Biochemist: The target is a HEPN domain-containing protein from Prolixibacteraceae.

Target sequence: MEEWSAYFNEGVSYYNATVGGIKKGRKFGNAVYYNMIGMALESLLTAAIMKDGYLPEHSSVSSMLRELKKKYDVPEEFTTESRFFNRFMNMCSLEVMEMKEPTDEDIQRMVDFTANVKGWTEALLEKPCEAN

Starting minibinder: GRPRIGVVRIPIYDDDGRVVDVVEAAYEVPDGDPDSIESRRAHREARREAIKRAIEVYDELEARAQ

A model of the two together, with the target as the first chain:
């Protein structure tokens, strides 16, 4: 199995688990959903970069999108949505006493973003096999 | 360089929105470099473990409430 495909499969798995949990009304708390979304986003983008034979230089969503923009036509809304996603990173830090807990609406927006990243990544990763 | 310790934290909320627990998973950051392969693997494992444990805590709480 290609190393990038393991990251891709993990990203899809976390995305599906997130959507499934929300659909079933499971009350994990939005910090759990946020972290699952983070795993999905990071894994999907890592796979996209690793498909070209390189490890991402940095592991953040925004930095990986910046790397990908050098080679690909990355949708402009991904920049906006990654900034929105990053607003909540302090929620998981002991150094910040004020936490901005995502609302259910915030989580749904992040899920929608992840769905778009997943679709874009799927198309990118499958393209070379269809180039004939 | 010297290793640093990173921590993944996931708060557990009750029905009133109060934090009743925090799931923590620690990991090493070799040479203080968070972008090394080793650091990324350690962080991902810690985050995976923290997510799994947080879900288990919530499932347990829900089972007791039924």
């Amino acid at each position: 199995m290609e190393e990038w495909s393991a990251y891709f499969n993990e990203g899809v798995s976390y995305y599906n688990a997130t959507v499934g949990g929300i659909k079933k009304g499971r009350k994990f708390g939005n910090a759990v959903y946020y972290n699952m979304i983070g795993m999905a986003l990071e894994s999907l983008l890592t796979a996209a970069i690793m498909k070209d034979g390189y490890l991402p230089e940095h592991s953040s969503v925004s930095s990986m999108l910046r790397e990908l923009k050098k080679k690909y036509d990355v949708p402009e809304e991904f920049t906006t949505e990654s900034r929105f996603f990053n607003r909540f990173m302090n929620m998981c830090s002991l150094e910040v006493m004020e936490m901005k807990e995502p609302t259910d609406e915030d989580i749904q927006r992040m899920v929608d973003f992840t769905a778009n990243v997943k679709g874009w990544t799927e198309a990118l990763l499958e393209k070379p096999c269809e180039a004939n | 360089g010297r290793p640093r310790i990173g921590v993944v934290r996931i708060p557990i909320y009750d029905d009133d929105g109060r934090v009743v627990d925090v799931v923590e998973a620690a990991y090493e950051v070799p040479d203080g470099d968070p972008d090394s392969i080793e650091s990324r693997r350690a962080h991902r494992e810690a985050r995976r473990e923290a997510i799994k444990r947080a879900i288990e805590v919530y499932d347990e709480l829900e089972a007791r409430a039924q």

All structures and outcomes here are computed predictions, not laboratory measurements.

What do P11Y and R47Q do?

Structural biologist: Binder Pro11 touches target Ala31; Arg47 contacts target Asn35, Gly38, Met39 and Glu42. Predicted affinity decreases, so neither substitution stays. Tyr11 moves to target Met97, while Gln47 keeps only Met39. Losing the Asn35 hydrogen bond and Glu42 salt bridge may contribute.

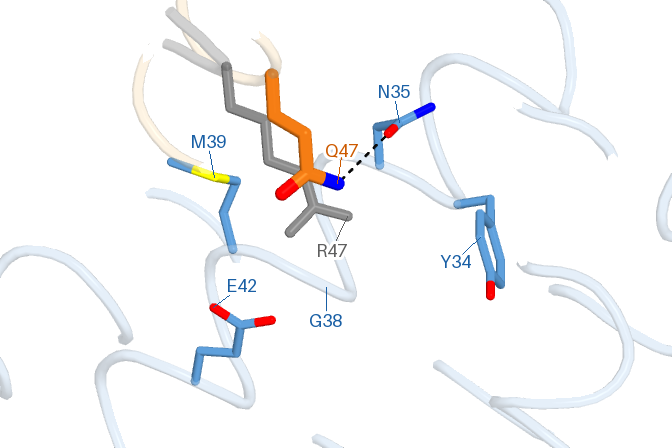
R47Q, old side chain gray and new orange, with target residues including Asn35 and Glu42 in blue. Here and below, any dashes link polar atoms that lie close in one sampled model; the text follows the consensus of the predictions, so the two can differ.

Biochemist: And R47H with A63R?

Structural biologist: Arg47 has those same partners, and Ala63 has no steady one. Predicted affinity increases, making this the working design. His47 gives up the salt bridge but still hydrogen-bonds to target Asn35 and touches Met39; Arg63 finds no partner. A compact polar ring may suit this spot, though neither substitution is tested alone.

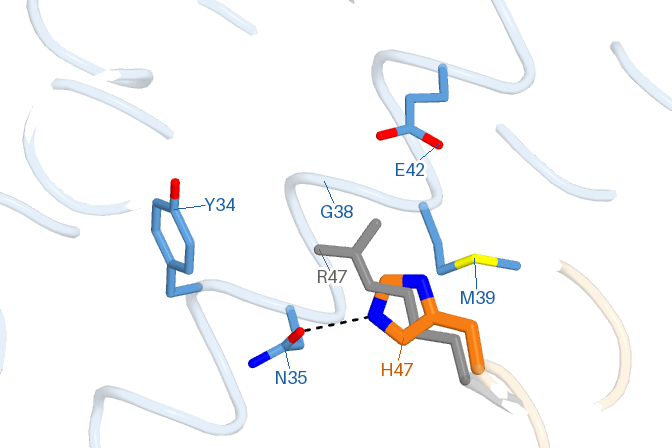
R47H beside target Asn35, Met39 and Glu42.

Biochemist: What about P11D, I37A, R41M and I55A?

Structural biologist: On the target, Pro11 touches Ala31 and Cys92, Ile37 touches Leu55, Arg41 pairs with Glu3, and Ile55 rests against Phe28 and Val32. Predicted affinity is far lower, with no reliable placement of the binder. Trimming two isoleucines plausibly removes important hydrophobic packing.

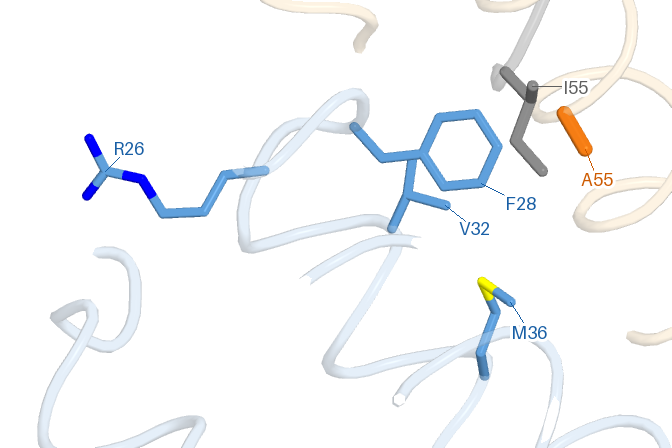
I55A beside target Phe28 and Val32.

Biochemist: How do Y13K, D35N, R48H and Y58L fare?

Structural biologist: Their target partners are Ala31 and Glu101 for Tyr13, His58 for Asp35, Glu10 for Arg48, and Phe28, Gly29 and Val32 for Tyr58. This step scores far below the working design. The binder shifts, with Lys13 pairing with target Glu101 and His48 hydrogen-bonding to target Tyr14. These gains apparently cannot offset losing Arg48's salt bridge, Asp35's hydrogen bond and some of Tyr58's packing.

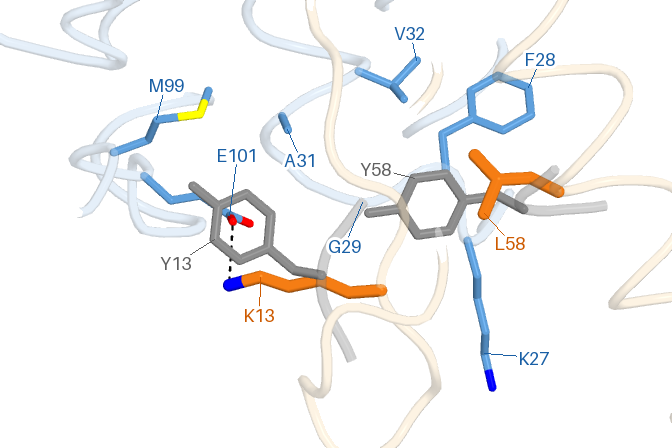
Y58L and Y13K with target Phe28, Val32 and Glu101.

Biochemist: What follows from R9M and I55V?

Structural biologist: Arg9 lies against target Leu94, and Ile55 against target Phe28 and Val32. The pair is predicted to weaken binding sharply. No dependable complex emerges. Valine may be too short for that patch, but Met9 could also be responsible.

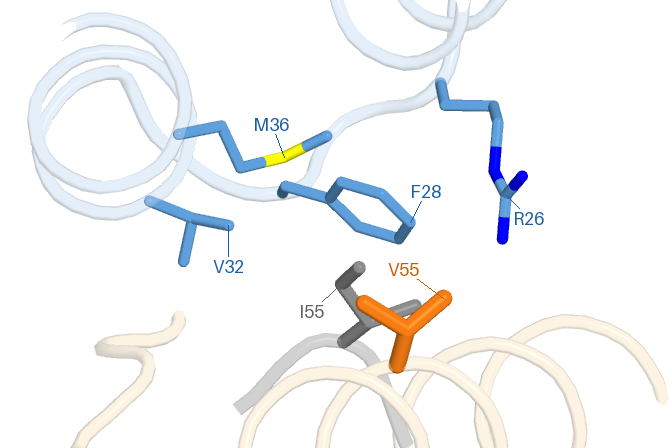
I55V near target Phe28, Val32 and Met36.

Biochemist: And I10V, P11V, R40E and I55V?

Structural biologist: Ile10 and Pro11 flank target Ala31, Arg40 hydrogen-bonds to the target backbone at Pro56 and Glu57, and Ile55 covers its hydrophobic patch. Predicted affinity decreases steeply, and the binder's position is uncertain. Glutamate cannot donate arginine's hydrogen bonds, which may compound the shortening of both isoleucines.

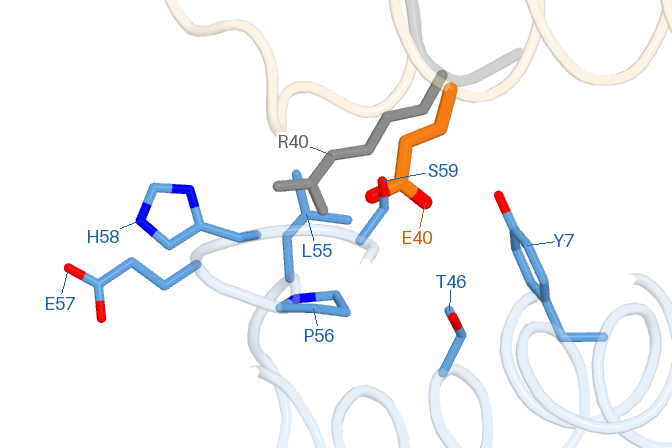
R40E overlaid on the earlier pose, near target Pro56 and Glu57.

Biochemist: What about V8S, R18N, D35E and Y58K?

Structural biologist: Val8 and Arg18 lack steady contacts; Asp35 hydrogen-bonds to target His58, and Tyr58 spans target Phe28, Gly29 and Val32. The combination is expected to hurt. Glu35 touches His58 without that bond, Lys58 keeps only Phe28, and the other two remain unengaged. The contacts don't reveal which substitution is responsible.

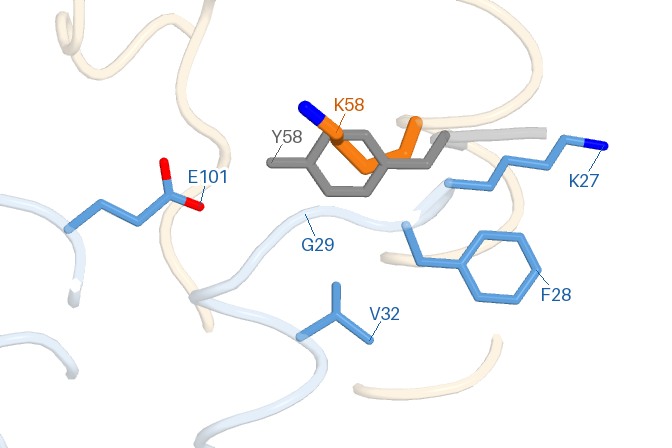
Y58K beside target Phe28, Gly29 and Val32.

Biochemist: Suppose the substitutions are R9N, I37M, R48M and I51R?

Structural biologist: Arg9, Ile37 and Arg48 meet target Leu94, Leu55 and Glu10, respectively; Ile51 nestles among target Tyr14, Asn35 and Met36. Predicted affinity is much lower. The binder docks differently, with Met48 and Arg51 both reaching target Met39 and Glu42. A long, charged side chain probably fits Ile51's niche poorly.

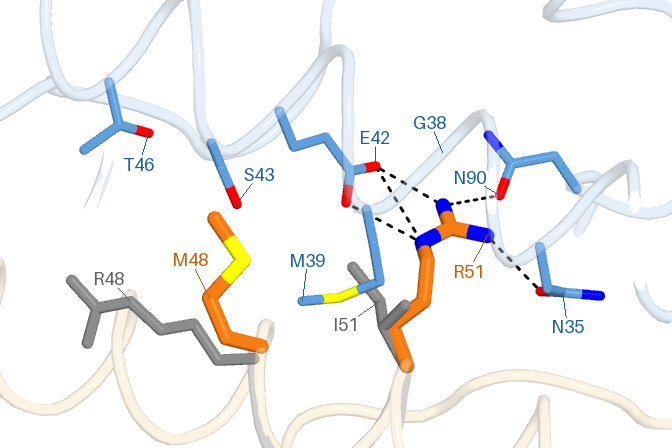
I51R and R48M near target Met39 and Glu42, with the old binder overlaid on the new pose.

Biochemist: What happens with I10K and D59E?

Structural biologist: Ile10, on the binder's strand, contacts target Ala31 and Asn35; Asp59 pairs with target Arg26. This is expected to hurt badly, and no trustworthy arrangement emerges. Burying lysine's charge against the target helix is a possible cause.

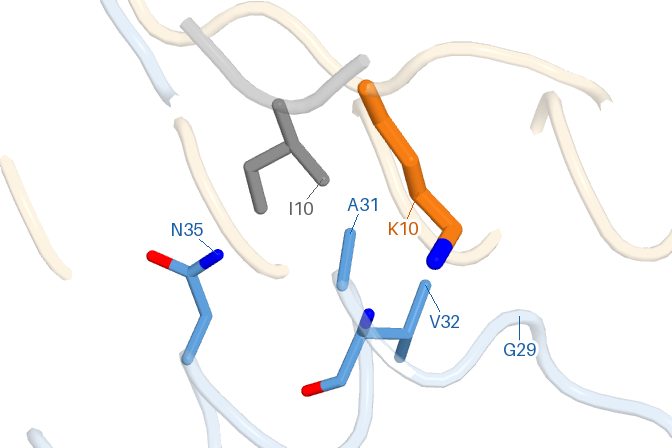
I10K overlaid on the earlier pose, beside target Ala31 and Asn35.

Biochemist: And R41L with I55L?

Structural biologist: Arg41 forms a salt bridge with target Glu3, while Ile55 sits on target Phe28 and Val32. Predicted affinity is about unchanged, so the working design stays. Leu41 grazes target Tyr7, and binder Leu55 keeps both of isoleucine's partners. Similar hydrophobic bulk seems sufficient, and that bridge looks dispensable.

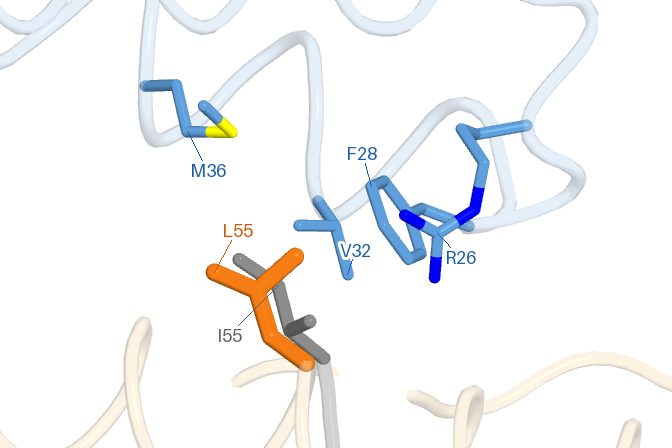
I55L beside target Phe28 and Val32.

Biochemist: How about Y13F and V19L?

Structural biologist: Tyr13 touches target Ala31 and Glu101; Val19, in a loop, touches target Met97. This step scores roughly level and is not kept. Phe13 retains Glu101 and Leu19 reaches target Met99, suggesting the tyrosine hydroxyl adds little here.

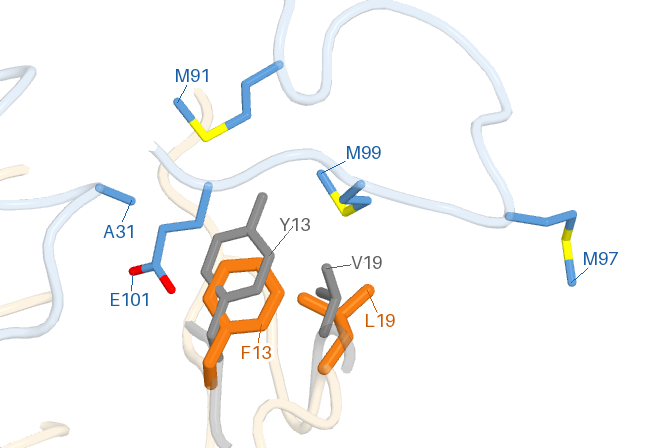
Y13F and V19L with target Met97, Met99 and Glu101.

Biochemist: What do R9V, Y13N, R48K and I55Y give?

Structural biologist: The original residues' target partners include Leu94, Glu101, Glu10 and Phe28, respectively. Predicted affinity decreases greatly. With no convincing placement, new contacts are unknown, but tyrosine might crowd Ile55's site while the smaller strand residues lose packing.

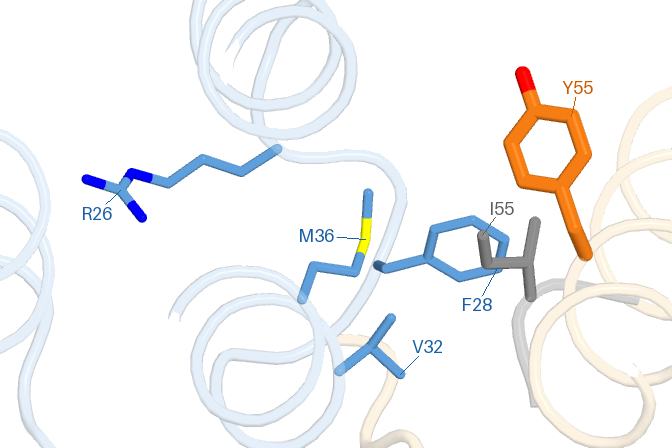
I55Y near target Phe28, Val32 and Met36.

Biochemist: And V19N, R40G, R44E and I55K?

Structural biologist: On the target, Val19 meets Met97, Arg40 the loop backbone, Arg44 Tyr7, Glu10 and Ser43, and Ile55 the hydrophobic patch. These substitutions are predicted to weaken binding severely, leaving the complex unresolved. Glu44 probably repels target Glu10, and Lys55 would put charge on a nonpolar surface.

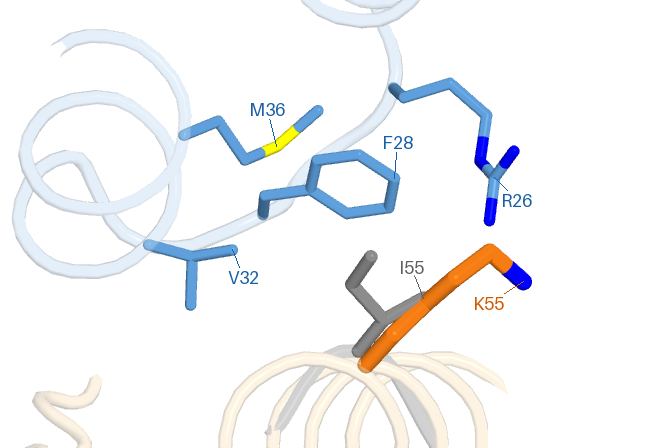
I55K overlaid on the earlier pose, near target Phe28 and Val32.

Biochemist: What about R44Y, H47F, Y58A and D59R?

Structural biologist: Along the binder helix, Arg44 pairs with target Glu10, His47 bonds to target Asn35, Tyr58 covers target Phe28, and Asp59 pairs with target Arg26. Predicted affinity is lower. The binder shifts: Tyr44 hydrogen-bonds to target Thr46, Phe47 meets target Ser59, and Arg59 lies on the patch Ala58 largely vacates. The lost polar pairings may have helped align the helix.

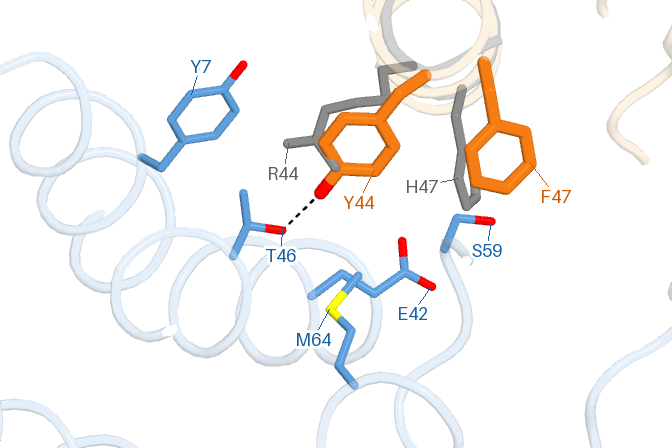
R44Y and H47F near target Thr46 and Ser59, with the old binder overlaid on the new pose.

Biochemist: How do D35E, I37P, H43R and Y58K compare?

Structural biologist: Asp35 contacts target His58, Ile37 target Leu55, and Tyr58 the target's Phe28 patch; His43 has no steady partner. Predicted affinity is higher, and this becomes the working design. Glu35 hydrogen-bonds to target Ser59's backbone and side chain, Pro37 keeps Leu55, Lys58 keeps Phe28, and Arg43 forms a salt bridge with target Glu42. D35E and Y58K also appeared in a losing step, so Arg43's charge or proline's rigidity near the helix start may make the difference. That step also carried V8S and R18N, however, so nothing is isolated.

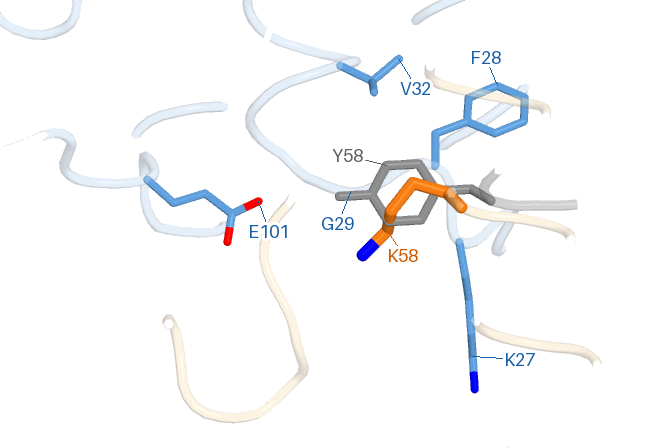
Y58K near target Lys27, Phe28 and Val32.

Biochemist: And R40Y with E62I?

Structural biologist: Arg40 bonds to the target backbone at Pro56 and Glu57; Glu62 touches target Lys27. Predicted affinity holds about steady, and neither substitution is adopted. Ile62 keeps Lys27, while Tyr40 hydrogen-bonds to target Thr46 and lies against target Tyr7, Glu42, Leu55 and Ser59. These contacts may compensate for the lost backbone bonds.

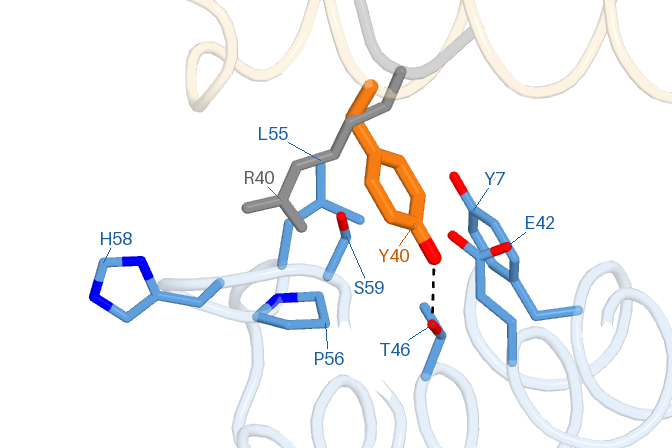
R40Y among target Tyr7, Thr46, Leu55 and Pro56.

Biochemist: Which design is best overall?

Structural biologist: The one carrying D35E, I37P, H43R, R47H, Y58K and A63R, whose predicted affinity is far higher than the starting design's.

Final sequence: GRPRIGVVRIPIYDDDGRVVDVVEAAYEVPDGDPESPESRRARREAHREAIKRAIEVKDELERRAQ

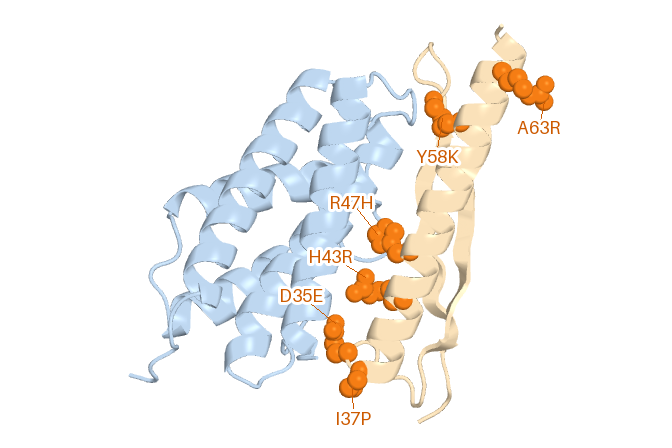
The final complex, target pale blue and binder pale orange, with side chains changed from the start as orange spheres.

Biochemist: What does this target want from a binder?

Structural biologist: The predictions favor hydrophobic binder residues along one target helix and its adjoining loop: Ile10 at Asn35, Ile51 at Asn35 and Met36, and isoleucine or leucine at position 55 against Phe28 and Val32. They also favor arginines at 43, 44 and 48 facing target Glu10 and Glu42, His47 hydrogen-bonding to target Asn35, and Glu35 and Pro37 together against the target loop from Leu55 to Ser59. Binder position 13 accepts tyrosine or phenylalanine, and 40 arginine or tyrosine.

They disfavor shrinking or charging the hydrophobic anchors, tyrosine at 55, and acidic residues at 40 or 44. Every step combines substitutions, so each preference remains an inference.